The starting design is a 74-residue minibinder with three helices. Its first and third helices lie against the strands and loops of the target, a DUF6916 family protein from an uncultured Litoreibacter species.

Target: MFDFEPDHFEQIIGQQVLVSDGQNQLTLIVEDVKIRDKGPATSSLGAPATPSGFRQSFSVGLRGPVDPILPDRVCQMELPRFGVHELFISPYSADDAGTYYEIVFA

Starting design: SNPRDEAFDLARRRKAELYRMLREAVAEGLSEEEIERRIEEMAESWPEGPRAKRIAAQSMYGMMYGFLDEIRRA

Modelled complex:
């Protein structure tokens, strides 16, 4: 399994990726990368994060056509520079400009 | 409802299920290891095959950290 980092996707912002769910193929455009600390950096009990407890995750936002929509599932993605990978893609929003998806990495 | 609405409903339902489980886990004081085990149980309930279930569980681990941050701010 390829070990993805935020900068891998930051390098391809604005570029097209080909996504297949076995029946449909769509082109998505990588729109952004949002980096977040792996929770719980600060617990609900107020305990401060420790360096050993620090964990980082990130999400990648993508835009596709209004239709068809990819359902919440694992798809094959052909990424510029990085080849073909199986990733879990989830639709979260849509508007007149398209359908928006996210991929979340631990 | 139409297939488009069904796709969003599935995605939202799965995220809501994860969020609710995480709220319960925080209230119970469960360890991260215990939460991870519950995530794997949730993925096992999905209709996809074993490889897809593992990839889905990894995605839920990533979402866990964002959701925990939200829960702790509430």
């Amino acid at each position: 399994m390829f070990d993805f980092e935020p900068d891998h996707f930051e390098q391809i912002i604005g570029q097209q990726v080909l996504v297949s769910d076995g029946q449909n193929q769509l082109t998505l455009i990588v729109e952004d990368v949002k980096i977040r600390d792996k929770g719980p950096a600060t617990s609900s009990l107020g305990a401060p994060a420790t360096p050993s407890g620090f964990r980082q995750s990130f999400s990648v936002g993508l835009r596709g056509p209004v239709d068809p929509i990819l359902p919440d599932r694992v798809c094959q993605m052909e990424l510029p520079r990085f080849g073909v990978h199986e990733l879990f893609i989830s639709p979260y929003s849509a508007d007149d400009a398209g359908t928006y998806y996210e991929i979340v990495f631990a | 409802s139409n297939p488009r609405d069904e796709a969003f409903d599935l995605a939202r339902r799965r995220k809501a299920e994860l969020y609710r489980m995480l709220r319960e886990a925080v209230a119970e004081g469960l360890s991260e290891e215990e939460i991870e085990r519950r995530i794997e149980e949730m993925a096992e309930s999905w209709p996809e095959g074993p490889r897809a279930k593992r990839i889905a569980a990894q995605s839920m681990y990533g979402m866990m950290y964002g959701f925990l941050d939200e829960i702790r701010r509430a």

On helix 1, Phe8 rests on target Ile69 and the strand from Pro91 to Ala94, while Arg4, Arg14 and Lys15 form salt bridges with target Asp67, Asp72 and Glu102, respectively. Helix 3 covers target Val74, Leu87, Phe88 and Val104, all hydrophobic. Residues belong to the binder unless marked as the target's. All structures and outcomes here come from a prediction model, and real binding may differ.

## Round 1: A56M

Ala56, on helix 3, touches target Phe88. With methionine there, the design ranks better and becomes the current lead. Met56 reaches target Val74 as well as Phe88, and Ser59 gains a hydrogen bond to the backbone of target Val104. The longer side chain probably fills hydrophobic space that alanine leaves open.

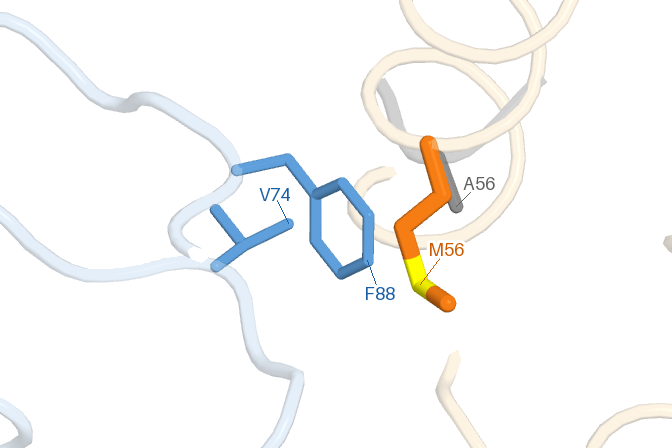
A56M is shown beside target Val74 and Phe88, with the old side chain gray, the new one orange and target residues blue. Only one of the repeated predictions is pictured each time, with dashes for its possible hydrogen bonds; the text counts only contacts that most of the models share.

## Round 2: A7T/E48I/A52L

Ala7 sits against target Ile69 and Pro71, loop residue Glu48 grazes target Asp72, and Ala52 meets target Val74. The combination comes out far behind in the prediction. Thr7 and Leu52 keep those partners and Ile48 has none, but the binder shifts. Crowding at the former alanines is plausible, though no single change can be blamed.

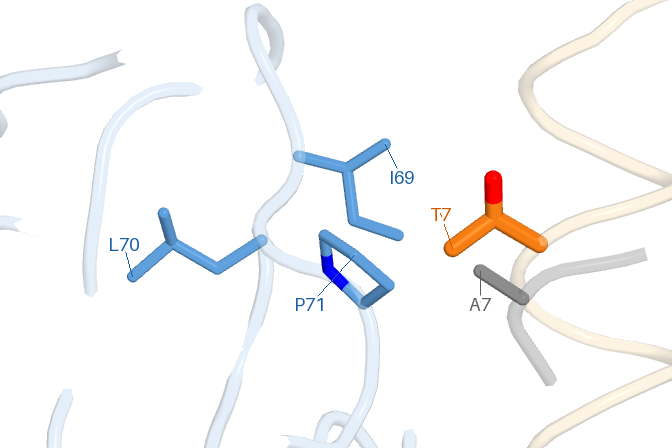
A7T is shown with target Ile69, Leu70 and Pro71.

## Round 3: L10Y

Leu10, on helix 1, lies against target Asp72. Tyrosine here is expected to hurt. It touches the same aspartate without adding a hydrogen bond, so the ring may bring bulk for no return.

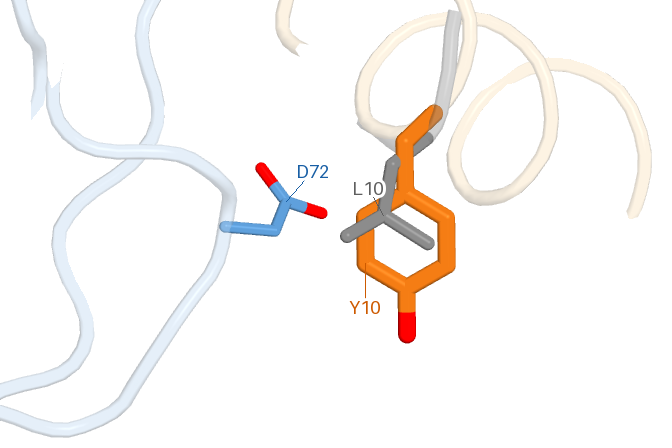
L10Y appears beside target Asp72.

## Round 4: M63L

Met63, on helix 3, contacts target Val104. Predicted affinity rises with leucine, and the change is kept. Leu63 holds that contact, Ser59 now leans on the same valine, and Asp69 meets target Asp37. The shorter, branched side chain may let the helix settle closer.

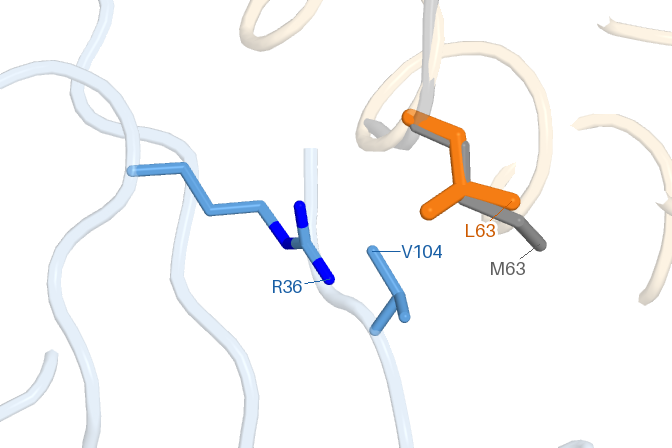
M63L is drawn with target Arg36 and Val104.

## Round 5: R4L

Besides pairing with target Asp67, Arg4 forms hydrogen bonds to target Thr99 and the backbone of target Val66. The leucine variant ranks worse. Leu4 finds no lasting contact, probably because it lacks the reach, charge and hydrogen-bond donors that this polar site calls for.

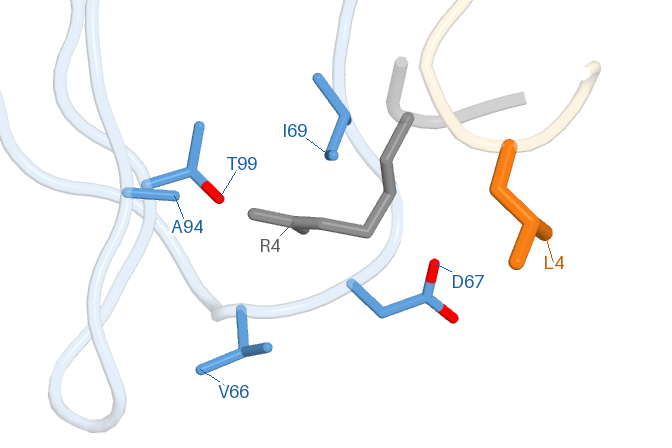
R4L is shown among target Val66, Asp67, Ile69, Ala94 and Thr99.

## Round 6: L10Q

Leu10, still against target Asp72, now becomes glutamine. Predicted affinity is about level, and the current lead stands. Gln10 forms hydrogen bonds to both the backbone and side chain of that aspartate. Such bonds may only repay the cost of pulling polar groups away from water.

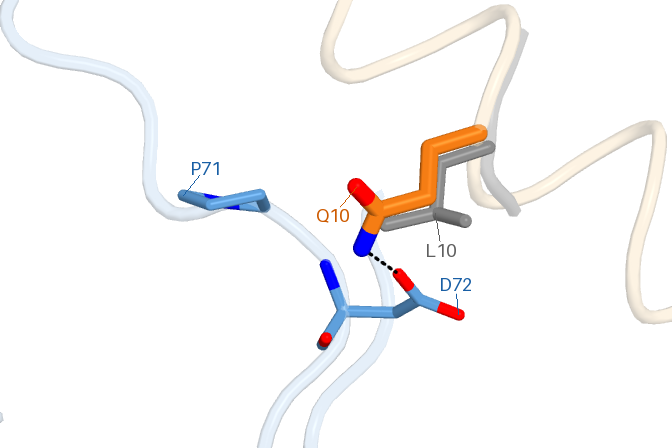
L10Q appears with target Pro71 and Asp72.

## Round 7: Y65Q

In the current lead, Tyr65 on helix 3 rests on target Ala106. With glutamine, the design is expected to be a much weaker binder. The model cannot place it reliably, so its contacts are unknown. The aromatic ring may help seat this end of the helix.

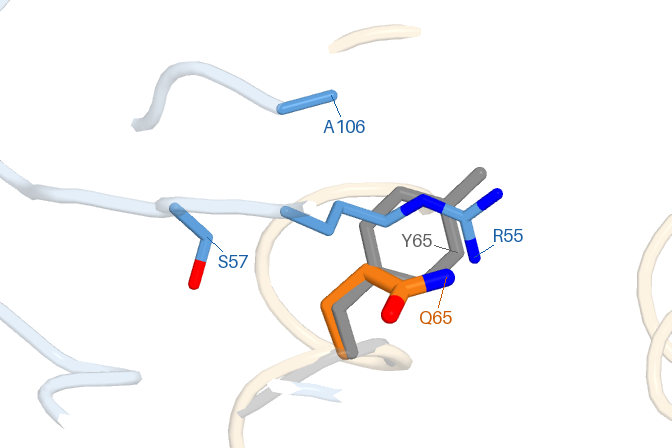
Y65Q is overlaid on the earlier design's pose, near target Arg55, Ser57 and Ala106.

## Round 8: A52L

Ala52, on helix 3 against target Val74, is now changed alone. Predicted affinity falls sharply. Leu52 still touches the valine, but the binder moves, and Ile55, Ser59 and Tyr65 lose their packing on target Leu87, Val104 and Ala106. Leucine seems too large here, which could also account for round 2.

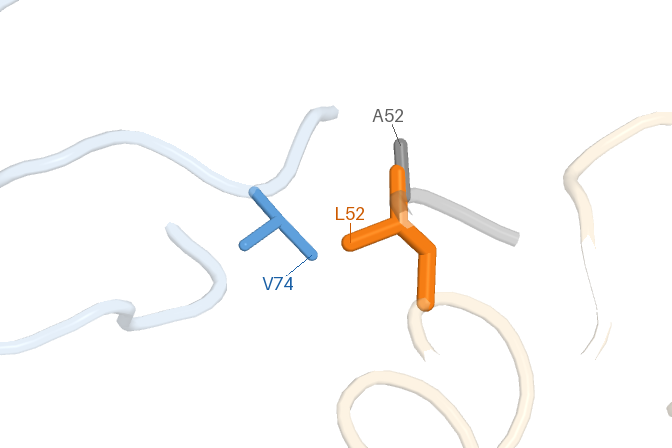
A52L is shown against target Val74.

## Round 9: A52P

The same alanine facing target Val74 becomes proline. This design comes out behind. Pro52 keeps the contact, but Tyr65 and Asp69 part from target Ala106 and Asp37. Proline is compact, yet it constrains the backbone and lacks an amide hydrogen, so it may disturb how helix 3 lies.

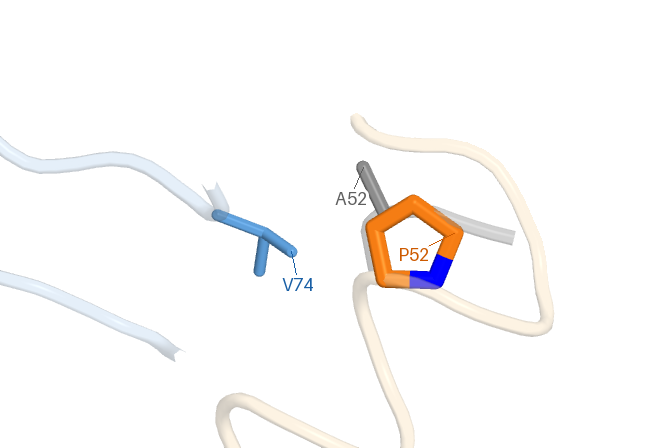
A52P is drawn next to target Val74.

## Round 10: I35M/Y61I/R72E

Ile35 on helix 2 and Arg72 on helix 3 have no stable target contact, while Tyr61 only brushes target Ala106. Together the changes rank better, and all are carried forward. The new side chains touch no more than the old, although Gln58 now meets target Ala106. These contacts do little to explain the gain.

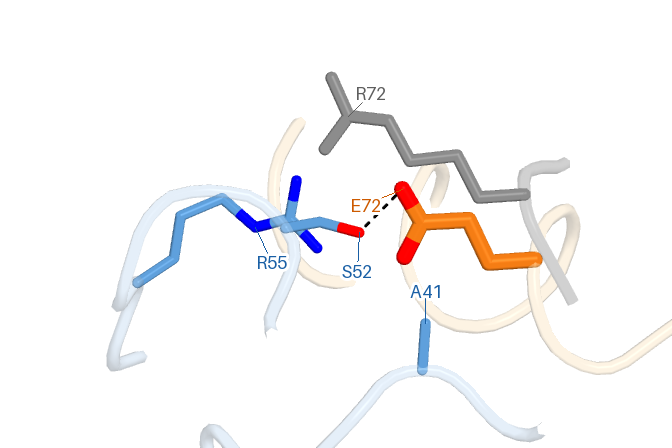
R72E is shown with target Ala41, Ser52 and Arg55.

## Round 11: I71V

Ile71, near the end of helix 3, makes no regular contact with the target. Valine leaves the ranking essentially unchanged and is not kept. It also stays off the interface, so the lost carbon probably matters little.

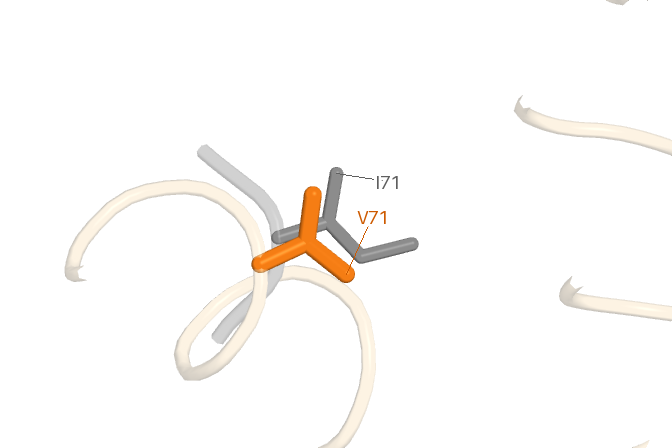
I71V is shown with no target residue near enough to draw.

## Round 12: N2S/E32D/I71V

Asn2, in the opening loop, and Ile71 lack target partners, whereas Glu32 on helix 2 forms a salt bridge with target Arg55. The set comes out ahead and becomes the current lead. Asp32 keeps the bridge with a shorter side chain, and Ser2 and Val71 remain off the interface. Since I71V alone is neutral, the other changes are likelier contributors, but neither is isolated.

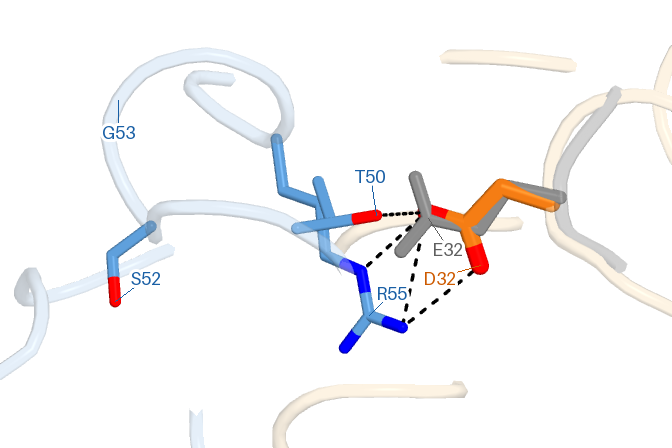
E32D appears with target Thr50, Ser52, Gly53 and Arg55.

## Round 13: A7S/E48D/L68N

Ala7 contacts target Ile69 and Pro71, Glu48 skims target Asp72, and Leu68 on helix 3 lies against target Arg55. This variant ranks far worse. Ser7 loses the proline, Asp48 only grazes target Arg73, and Asn68 leaves target Arg55, whose bridge to Asp32 also breaks. Making two nonpolar contacts polar is a likely cause, though their shares cannot be separated.

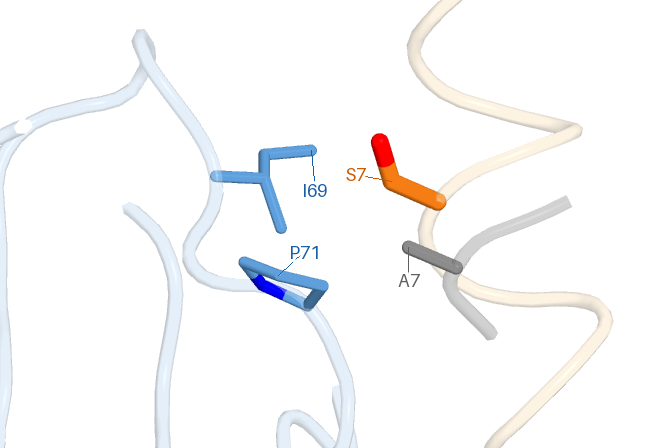
A7S is drawn beside target Ile69 and Pro71.

## Round 14: D32E/M56A/E72R

In the current lead, both Asp32 and Glu72 form salt bridges with target Arg55, and Met56 spans target Val74 and Phe88. Restoring the three starting residues is expected to hurt greatly. Both bridges vanish, Ala56 reaches only the phenylalanine, and Leu68 loses target Arg55. The cost probably reflects weakening a charged patch and a hydrophobic one at once.

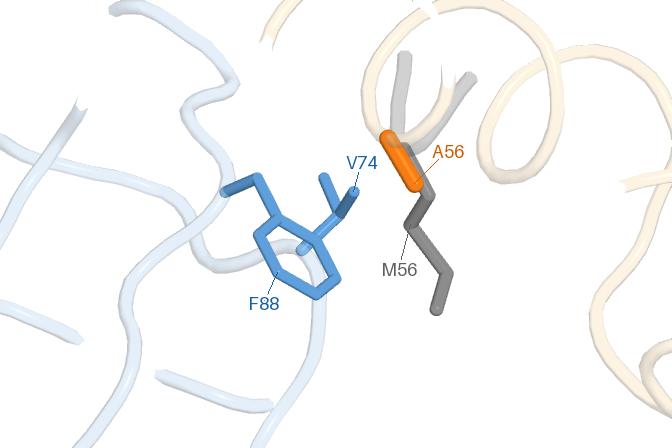
M56A is shown with target Val74 and Phe88.

## Round 15: E72R

Here only Glu72, paired with target Arg55, is reverted. Predicted affinity falls. Arg72 finds no steady partner, Leu68 loses target Arg55, and Tyr65 loses target Ser57 and Ala106. Repulsion between the arginines may loosen the helix end, which suggests that R72E contributes to the gain in round 10.

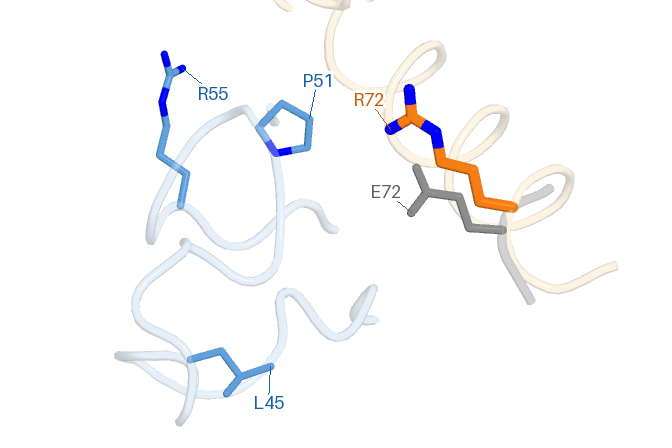
E72R appears near target Leu45, Pro51 and Arg55.

## Round 16: R4F/K15R/Y65Q

Arg4 holds its polar network around target Asp67, Lys15 pairs with target Glu102, and Tyr65 now touches target Arg55, Ser57 and Ala106. The variant is expected to be a weaker binder. Arg15 preserves its bridge, but Phe4 merely rests on target Asp67 and Ile69, and Gln65 retains only target Ser57. Asp32, Leu68 and Glu72 all lose target Arg55. Rounds 5 and 7 make positions 4 and 65 the likelier causes.

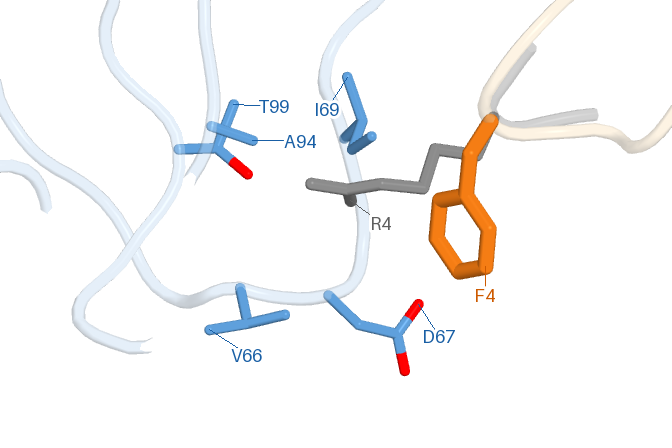
R4F is drawn among target Val66, Asp67, Ile69, Ala94 and Thr99.

## Round 17: F8I/I55V/L68D

Phe8 covers target Ile69 and Pro91 through Ala94, Ile55 contacts target Val74, Glu86 and Leu87, and Leu68 meets target Arg55. The design ranks worse. Ile8 keeps only target Pro91 and Ser93, Val55 loses target Glu86, and Asp68 just brushes target Arg36. The binder shifts, and Arg4 gives up its salt bridge. Smaller side chains probably leave the interface underfilled, although none is tested alone.

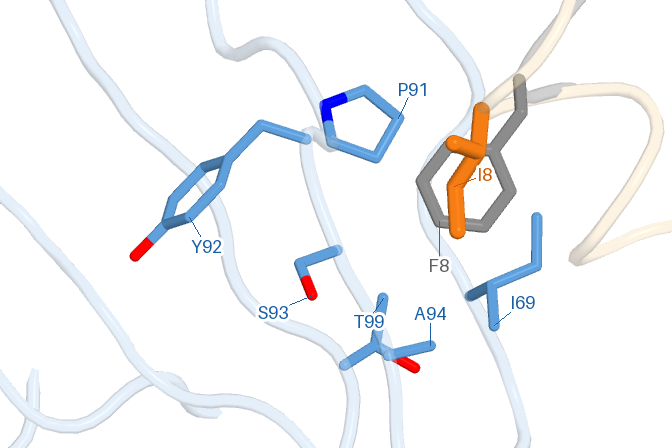
F8I is shown with target Ile69, Pro91, Tyr92, Ser93, Ala94 and Thr99.

## The final design

The best design overall is the one from round 12, carrying N2S/E32D/I35M/A56M/Y61I/M63L/I71V/R72E. It ranks far better than the start, and its interface is predicted with confidence.

Final sequence: SSPRDEAFDLARRRKAELYRMLREAVAEGLSDEEMERRIEEMAESWPEGPRAKRIMAQSMIGLMYGFLDEVERA

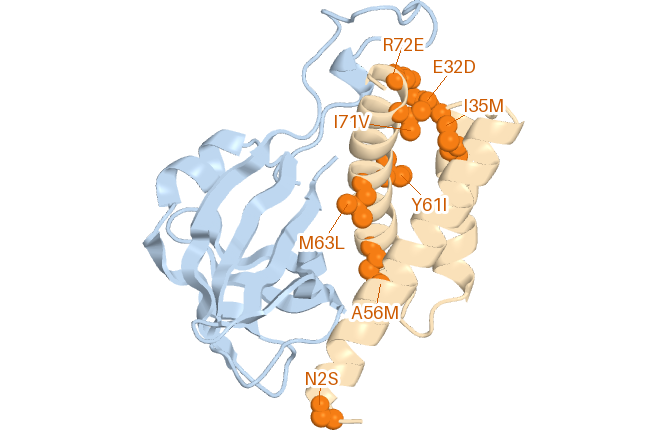
The final complex is shown with the target pale blue, the binder pale orange and side chains that differ from the start as orange spheres.

On helix 1, the predictions favor arginine at position 4 for the polar site around target Asp67. Alanine at 7 and a broad aromatic ring at 8 also look useful, though both are changed only in combinations. Arg14 and Lys15 supply positive charge opposite target Asp72 and Glu102, and position 10 accepts leucine or glutamine more readily than tyrosine.

On helix 3, they favor nonpolar side chains sized to the space: alanine at 52 against target Val74, isoleucine at 55 beside it, methionine at 56 spanning target Val74 and Phe88, and leucine at 63 on target Val104. Around target Arg55, they favor Tyr65 and Leu68 for packing, with acidic residues at 32 and 72. The changes to avoid are bulk or proline at 52, a nonpolar residue at 4, glutamine in place of the ring at 65, and positive charge at 72.